# Reading the interface of a minibinder against a UDP-binding domain

The surface this binder covers is a patch of largely nonpolar strand and helix side chains, bordered by loops that carry several charged residues. It belongs to the UDP-binding domain of a UDP-glucose/GDP-mannose dehydrogenase family protein from Actinomycetes.

Target sequence: MLLLGASYKPNIADTRETPALPVASGLLKSGADVVYHDPNVPEFAVGERELDRVERVEDGLREADLAILLQDHACYDPVRLVASRCLLLDTRGKLAGENIRHL

Starting binder, a 92-residue minibinder: MSKKEAIAYMDAMKSLAVFFAPELSPEELKKKIKSYKKYSVEDEAKEVYSFFKEIGKEDEFSKEEIIEMGKEMLKIRKKAVKKLENHLKKMQ

Predicted starting complex, target first:
Amino acid sequence: MLLLGASYKPNIADTRETPALPVASGLLKSGADVVYHDPNVPEFAVGERELDRVERVEDGLREADLAILLQDHACYDPVRLVASRCLLLDTRGKLAGENIRHL
Amino acid sequence: MSKKEAIAYMDAMKSLAVFFAPELSPEELKKKIKSYKKYSVEDEAKEVYSFFKEIGKEDEFSKEEIIEMGKEMLKIRKKAVKKLENHLKKMQ
Repeated sequence: MLLLGASYKPNIADTRETPALPVASGLLKSGADVVYHDPNVPEFAVGERELDRVERVEDGLREADLAILLQDHACYDPVRLVASRCLLLDTRGKLAGENIRHL
Repeated sequence: MSKKEAIAYMDAMKSLAVFFAPELSPEELKKKIKSYKKYSVEDEAKEVYSFFKEIGKEDEFSKEEIIEMGKEMLKIRKKAVKKLENHLKKMQ
């Protein structure tokens, strides 16, 4: 599973109080492989587990079964995210498409 | 994707709805709570089936297994409703 956005606020490196932590923790406990992308967060850990970072969003979307958009950083192009056809949970309400799910 | 992973993903969806509730107006939050309260086991099972169909795995689970996952998802949704209601109370 791919998490897009590890920071709490858009375009900020700060991970304090990020929803990515509880989400990643729950997914890891289920036995899922969890990777992340964030333009501003080079390392991200859940407890002692360092999550693998995806360098390119496109590569991560190609490899993932599912994705979750947690923060709409400027680097996340809505057109490219929808065009990837990866099943994607959009928590920001910015995307529309057959592969897009909302809260 | 296993049954356990799918439940964890759908649980994450409800947890995120609660996490982001402060971004909603009181009117938007009331509508979400009303919508959540209408869910039945059948509605949850339909969403579970739709999820597996979207990822091409609808044939990996029996109808009975889908319904059982729907029962678990309803419990999770009811917990989310209580948290959303508590947040709405704080806004008033």

The binder's helix 1 lies across target V23, L70, L89 and L103, helix 2 reaches L103, and helix 3 sits by L66 and L87. All structures and verdicts here come from computation rather than measurement. Each variant is built on the best design so far, the incumbent, and compared with it. Replacements always refer to binder residues.

## 1. I55V

I55, in helix 3, only grazes target L66 and L87. Given I55V, the variant is expected to match the incumbent in binding. Valine brushes the same leucines and target D65, so the lost methyl group probably contributes little. The starting design stays.

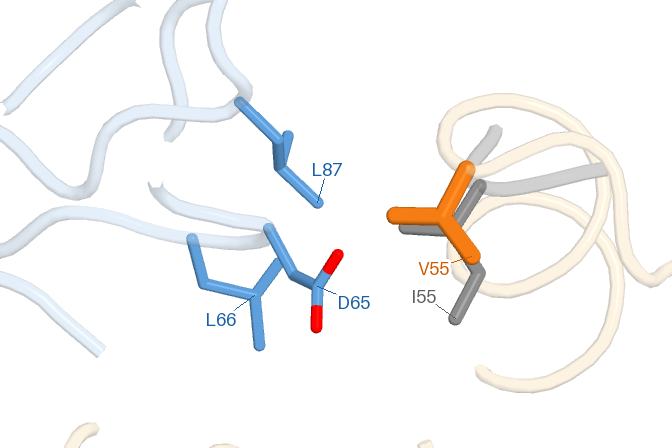
I55V beside target D65, L66 and L87, with the old side chain in gray, the new one in orange and target residues in blue. Each close-up shows one of several predicted models, with close polar atoms joined by dashes; the text follows the consensus of the predictions, so the two can differ.

## 2. E23N

E23, in helix 1, forms a salt bridge with target R92. With E23N, the modelled complex seems far more loosely bound. The binder has no reliable placement, so new contacts cannot be read. Asparagine is shorter and neutral, and losing the charge pair is a plausible cause.

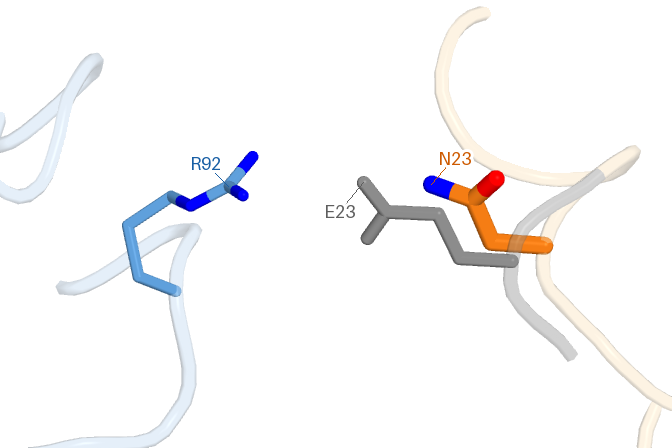
E23N with target R92.

## 3. E23G

This replacement removes the side chain that pairs with target R92 altogether. Predicted binding for E23G against the incumbent: much weaker. Again the docking is uncertain. Glycine can also destabilize a helix, but the shared feature of both replacements is the missing carboxylate.

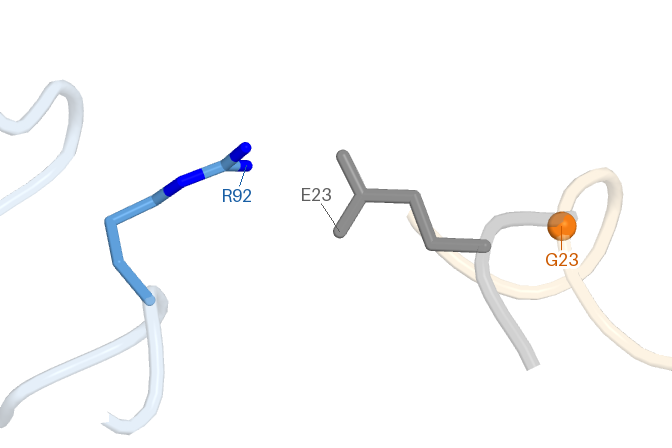
E23G with target R92.

## 4. M13K

M13, in helix 1, rests against target L89. For M13K, the computed outcome is positive for binding. Lysine keeps L89 and also reaches target L103, while binder Y9 trades target M1 for L89 and binder L16 loses target T91. Lysine's long hydrocarbon stem can probably cover the leucines while its charged tip stays in water. M13K is carried forward.

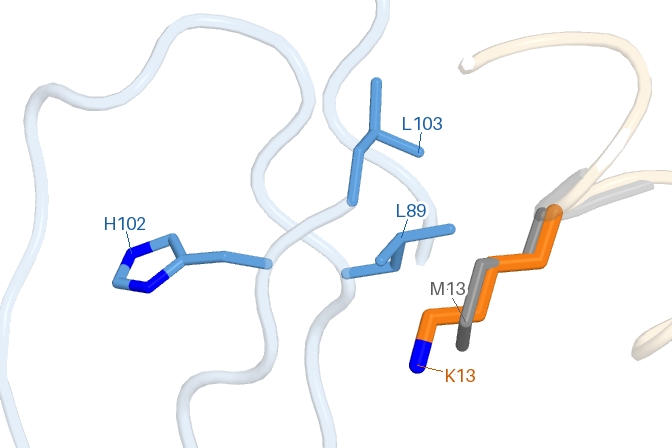
M13K among target L89, H102 and L103.

## 5. A17P

A17, in helix 1, lightly touches target L103. As for A17P, this binder is predicted to hold the target more loosely. Proline makes fuller contact with L103, but binder E5 leaves target S30 and G31 and approaches the like-charged D65. The site may tolerate little beyond alanine, and proline also breaks a helical hydrogen bond.

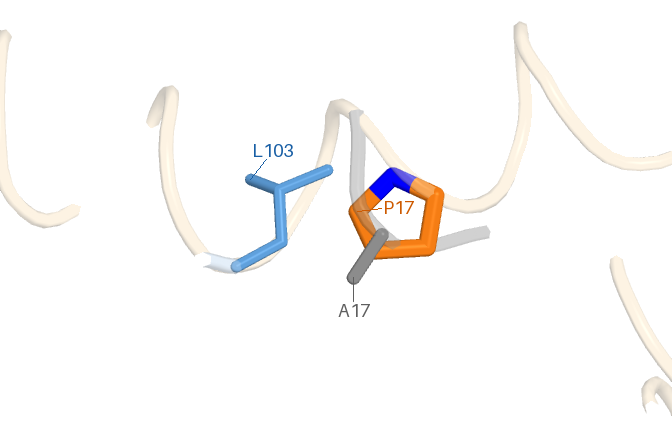
A17P next to target L103.

## 6. L16N

L16, in helix 1, nestles among target V23, L70 and L103. Given L16N, the variant is expected to fall far short of the incumbent. No trustworthy bound arrangement emerges. The likely problem is a polar amide in a greasy hollow that offers little to replace its hydrogen bonds with water.

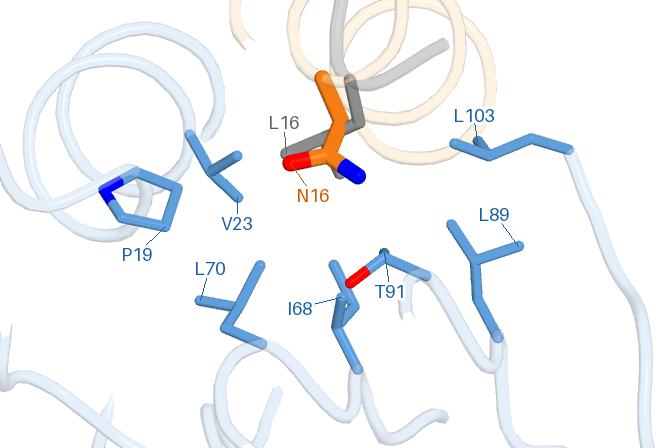
L16N amid target P19, V23, I68, L70, L89, T91 and L103.

## 7. A8S

A8, in helix 1, sits against target L27. With A8S, the predicted complex seems less tightly bound. Serine hydrogen bonds to the backbone of target G26, but the L27 contact goes. The new bond apparently does not repay the loss of a snug nonpolar fit.

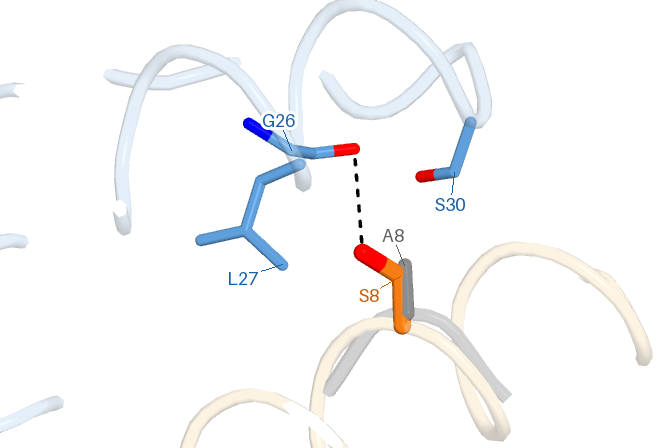
A8S near target G26, L27 and S30.

## 8. F51M

F51, in helix 3, leans on target L87. Predicted binding for F51M relative to the incumbent: stronger. Methionine keeps L87, binder S50 gains hydrogen bonds to target R101, and binder E54 switches its salt bridge from target R101 to R85. A flexible side chain may let helix 3 settle better than the rigid ring does. F51M joins the incumbent.

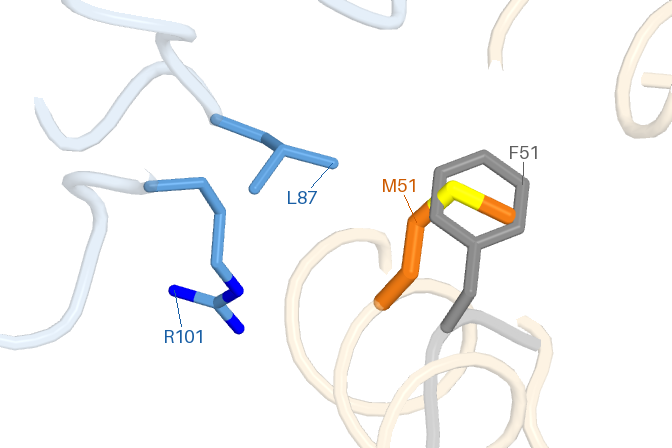
F51M with target L87 and R101.

## 9. A17N

Here asparagine replaces the alanine that skims target L103. The computed effect of A17N on binding is negative. Asparagine presses on L103, but binder K32 loses its hydrogen bond to that residue's backbone, and binder S50 loses its backbone bond to target R101. As with proline, extra bulk here seems to disturb contacts elsewhere.

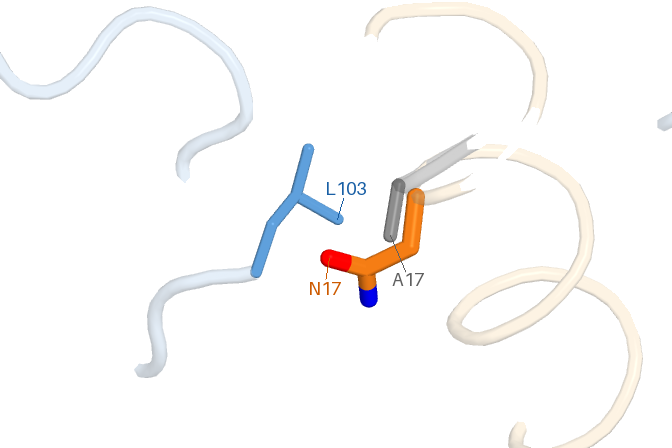
A17N next to target L103.

## 10. F19L

F19, in helix 1, lies against target P19. With F19L on this binder, the prediction is a looser hold on the target. Leucine still meets the proline, and binder F20 now touches it too, so the contacts alone do not explain the drop. An aromatic face may simply suit the proline ring better.

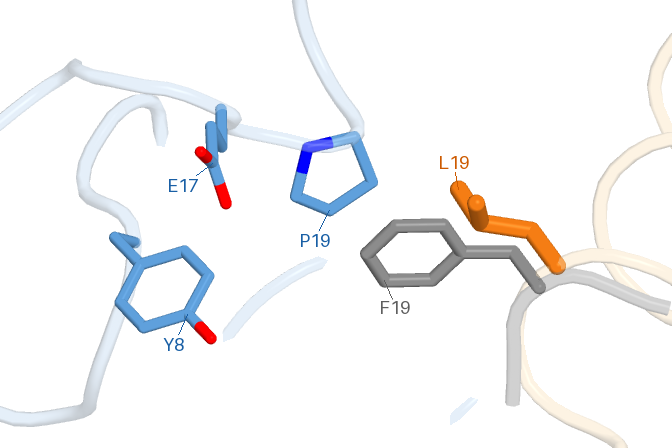
F19L near target Y8, E17 and P19.

## 11. E23D

This replacement shortens the acid paired with target R92 by one methylene. Given E23D, the variant is expected to bind less well than the incumbent. The salt bridge survives, and the penalty is milder than with asparagine or glycine. Charge thus appears to matter most, with glutamate's reach or greater helix preference supplying the rest.

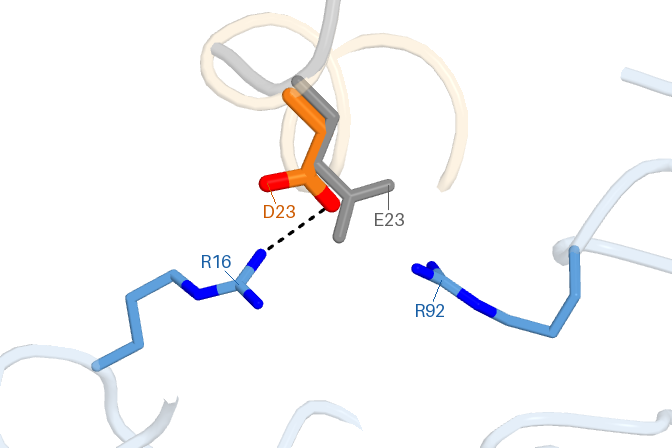
E23D with target R16 and R92.

## 12. K14M/E54V

K14, in helix 1, has no persistent target contact, while E54, in helix 3, pairs with target R85 and touches L87 and N99. With K14M/E54V, the modelled complex seems more tightly bound.

M14 also stays clear of the target. V54 gives up the salt bridge but keeps L87 and N99. Binder M1 moves from target L66 to D65, gaining a backbone hydrogen bond, and binder E5 slips from S30 and G31 toward D65. Valine may suit L87 better than an acid does, but neither replacement is tested alone, so the credit cannot be divided. Both are carried forward.

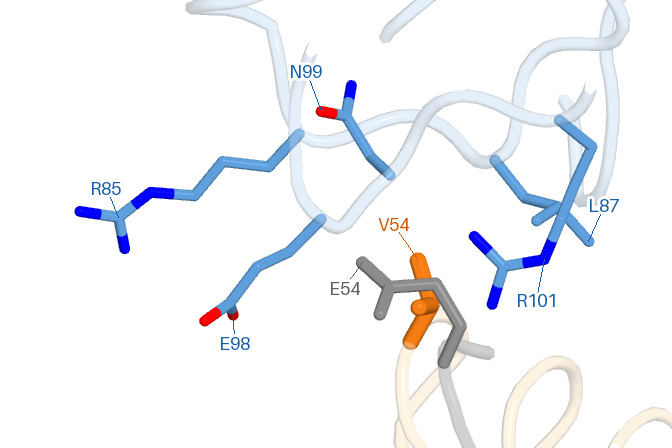
E54V among target R85, L87, E98, N99 and R101.

## 13. K13F

K13 spans target L89 and L103. Predicted binding for K13F against the incumbent: far weaker. The ring keeps both leucines and adds target R101 and H102, while binder A17 loses L103 and binder Y9 shifts. Methionine and lysine are both flexible and unbranched, so a rigid ring probably wedges helix 1 out of position despite touching more.

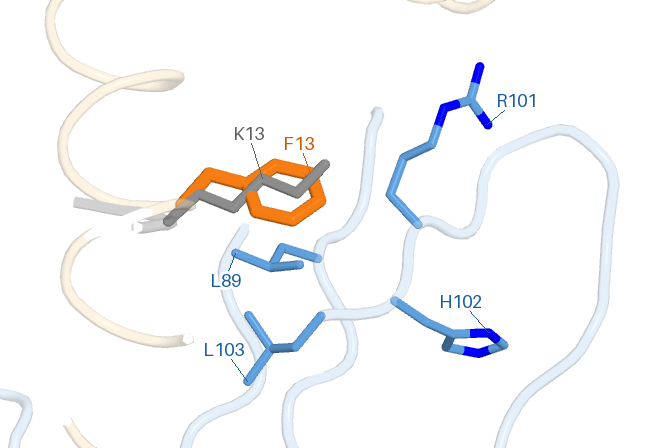
K13F among target L89, R101, H102 and L103.

## 14. E5A/E47S

E5, in helix 1, touches target A32 and lies near the like-charged D65, while E47, in helix 3, forms a salt bridge with target R101. For E5A/E47S, the computed outcome is unfavorable for binding. A5 only brushes target M1 and S30, and S47 has no lasting contact. Any relief from repulsion seems outweighed, though either replacement could be responsible.

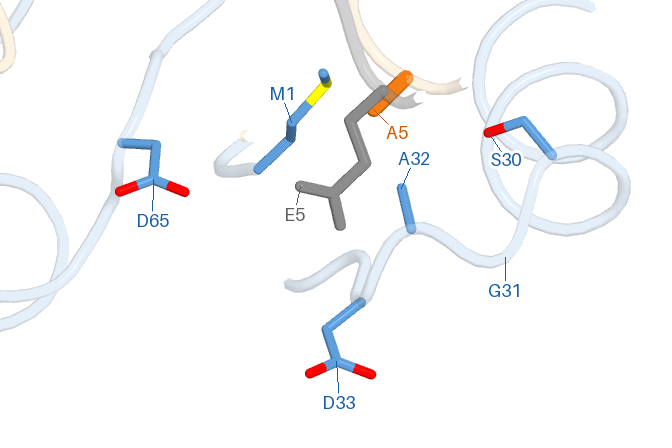
E5A near target M1, S30, G31, A32, D33 and D65.

## 15. L16Q/F20E

L16 contacts target P19, V23, L70 and L103, and F20, a helical turn along, covers target T91 and R92. As for L16Q/F20E, the binder is predicted to hold the target much more loosely. Q16 touches only T91 and L103. E20 pairs with R92, but binder E23 loses that salt bridge, and binder A17 loses L103. Nonpolar packing is apparently surrendered for a charge pair that merely changes hands. The result echoes L16N, but the share due to F20E is unknown.

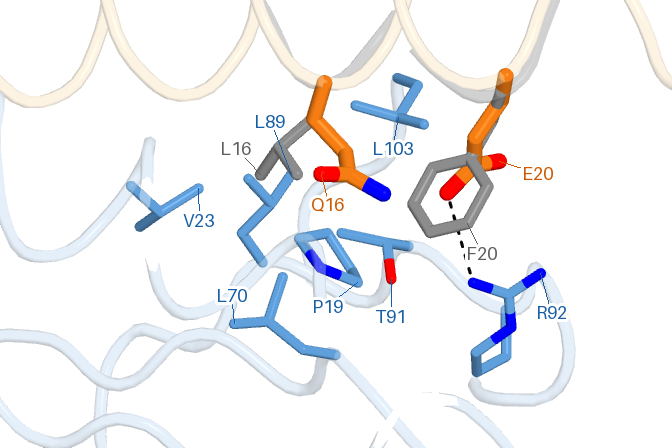
L16Q/F20E amid target P19, V23, L70, L89, T91, R92 and L103.

## 16. I55Q

In the current incumbent, I55 rests on target L87. Given I55Q, the variant is expected to bind about as well. Glutamine keeps L87 and hydrogen bonds to the backbone of target D65. Binder K57 gains a salt bridge to D65, while binder M1 no longer rests against it. Together with I55V, this suggests a tolerant edge position. Isoleucine stays.

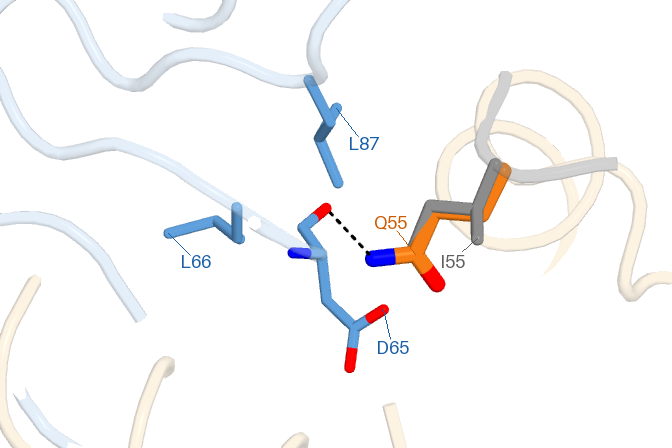
I55Q beside target D65, L66 and L87.

## 17. L16M

Methionine now takes the place of the leucine between target P19, V23, L70 and L103. With L16M, the predicted complex seems looser. It keeps V23, L70 and L103 but swaps P19 for T91, and binder A17 loses L103. The penalty is smaller than for asparagine, which suggests that nonpolar character comes first and leucine's branched shape refines the fit.

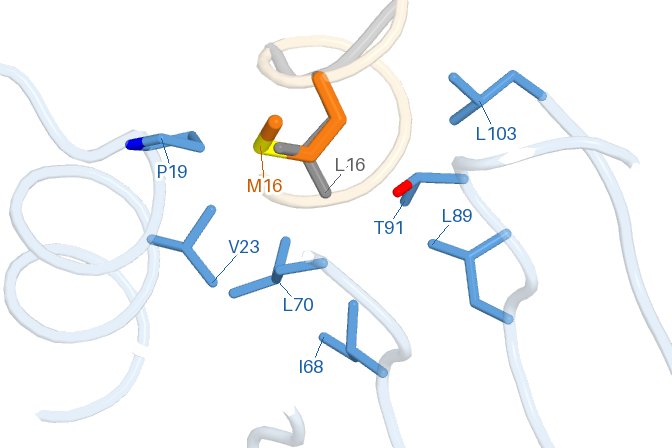
L16M amid target P19, V23, I68, L70, L89, T91 and L103.

## 18. E47A

E47 is the salt bridge partner of target R101. Predicted binding for E47A versus the incumbent: about equal. Alanine makes no consistent contact, while binder M1 regains target L66 and binder E5 moves away from D65. The bridge looks dispensable, or is offset by those shifts. That casts suspicion on E5A in variant 14, although serine and alanine need not behave alike at 47. E47 stays.

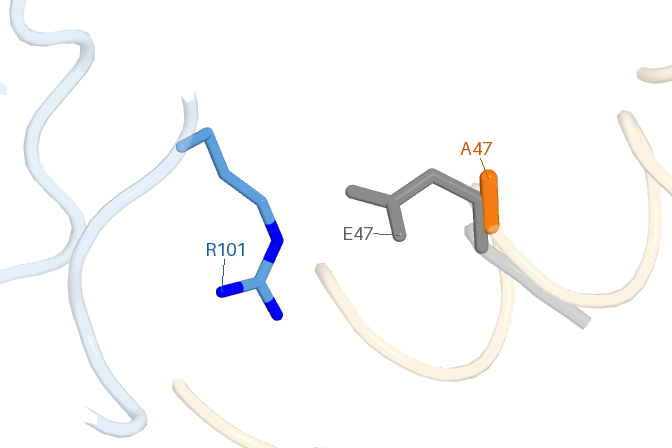
E47A with target R101.

## 19. P22Y

P22, in helix 1, makes only glancing contact with target R16. For P22Y, the computed outcome is essentially flat for binding. Tyrosine finds no stable partner on the target, so this position probably lies outside the working interface. The incumbent is unchanged.

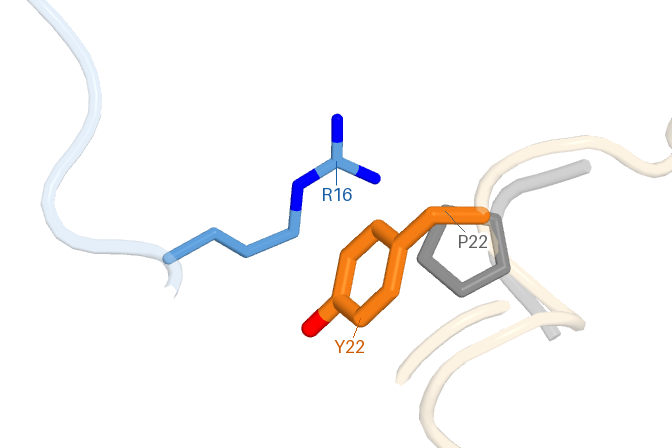
P22Y near target R16.

## What this target wants from a binder

The overall best is variant 12, which carries M13K/K14M/F51M/E54V. It is predicted to bind far better than the starting design, with a confidently modelled interface.

Final sequence: MSKKEAIAYMDAKMSLAVFFAPELSPEELKKKIKSYKKYSVEDEAKEVYSMFKVIGKEDEFSKEEIIEMGKEMLKIRKKAVKKLENHLKKMQ

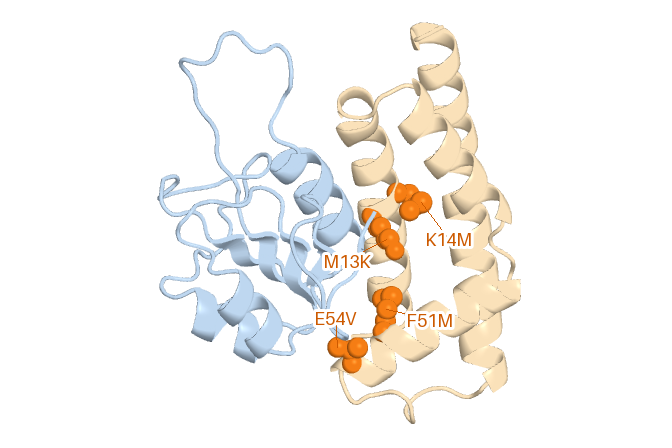
The whole final complex, with the target in pale blue, the binder in pale orange and side chains that differ from the start as orange spheres.

The predictions favor an interface anchored by helix 1, with leucine at binder position 16 against target P19, V23, L70 and L103, and glutamate at 23 paired with target R92. Around these, they prefer flexible lysine at 13 over target L89 and L103, phenylalanine at 19 on target P19, and small alanines at 8 and 17. F20 covers target T91 and R92, but is never tested alone.

On helix 3, they favor methionine over phenylalanine at 51, against target L87. Valine at 54 is supported only together with methionine at 14. Positions 22, 47 and 55 tolerate the single replacements tried there.

The changes to avoid, by these predictions, are a polar side chain at 16, loss of the acid at 23 and a bulky ring at 13. Added contacts alone are a poor guide, since several variants gain them and are still expected to bind no better, or worse.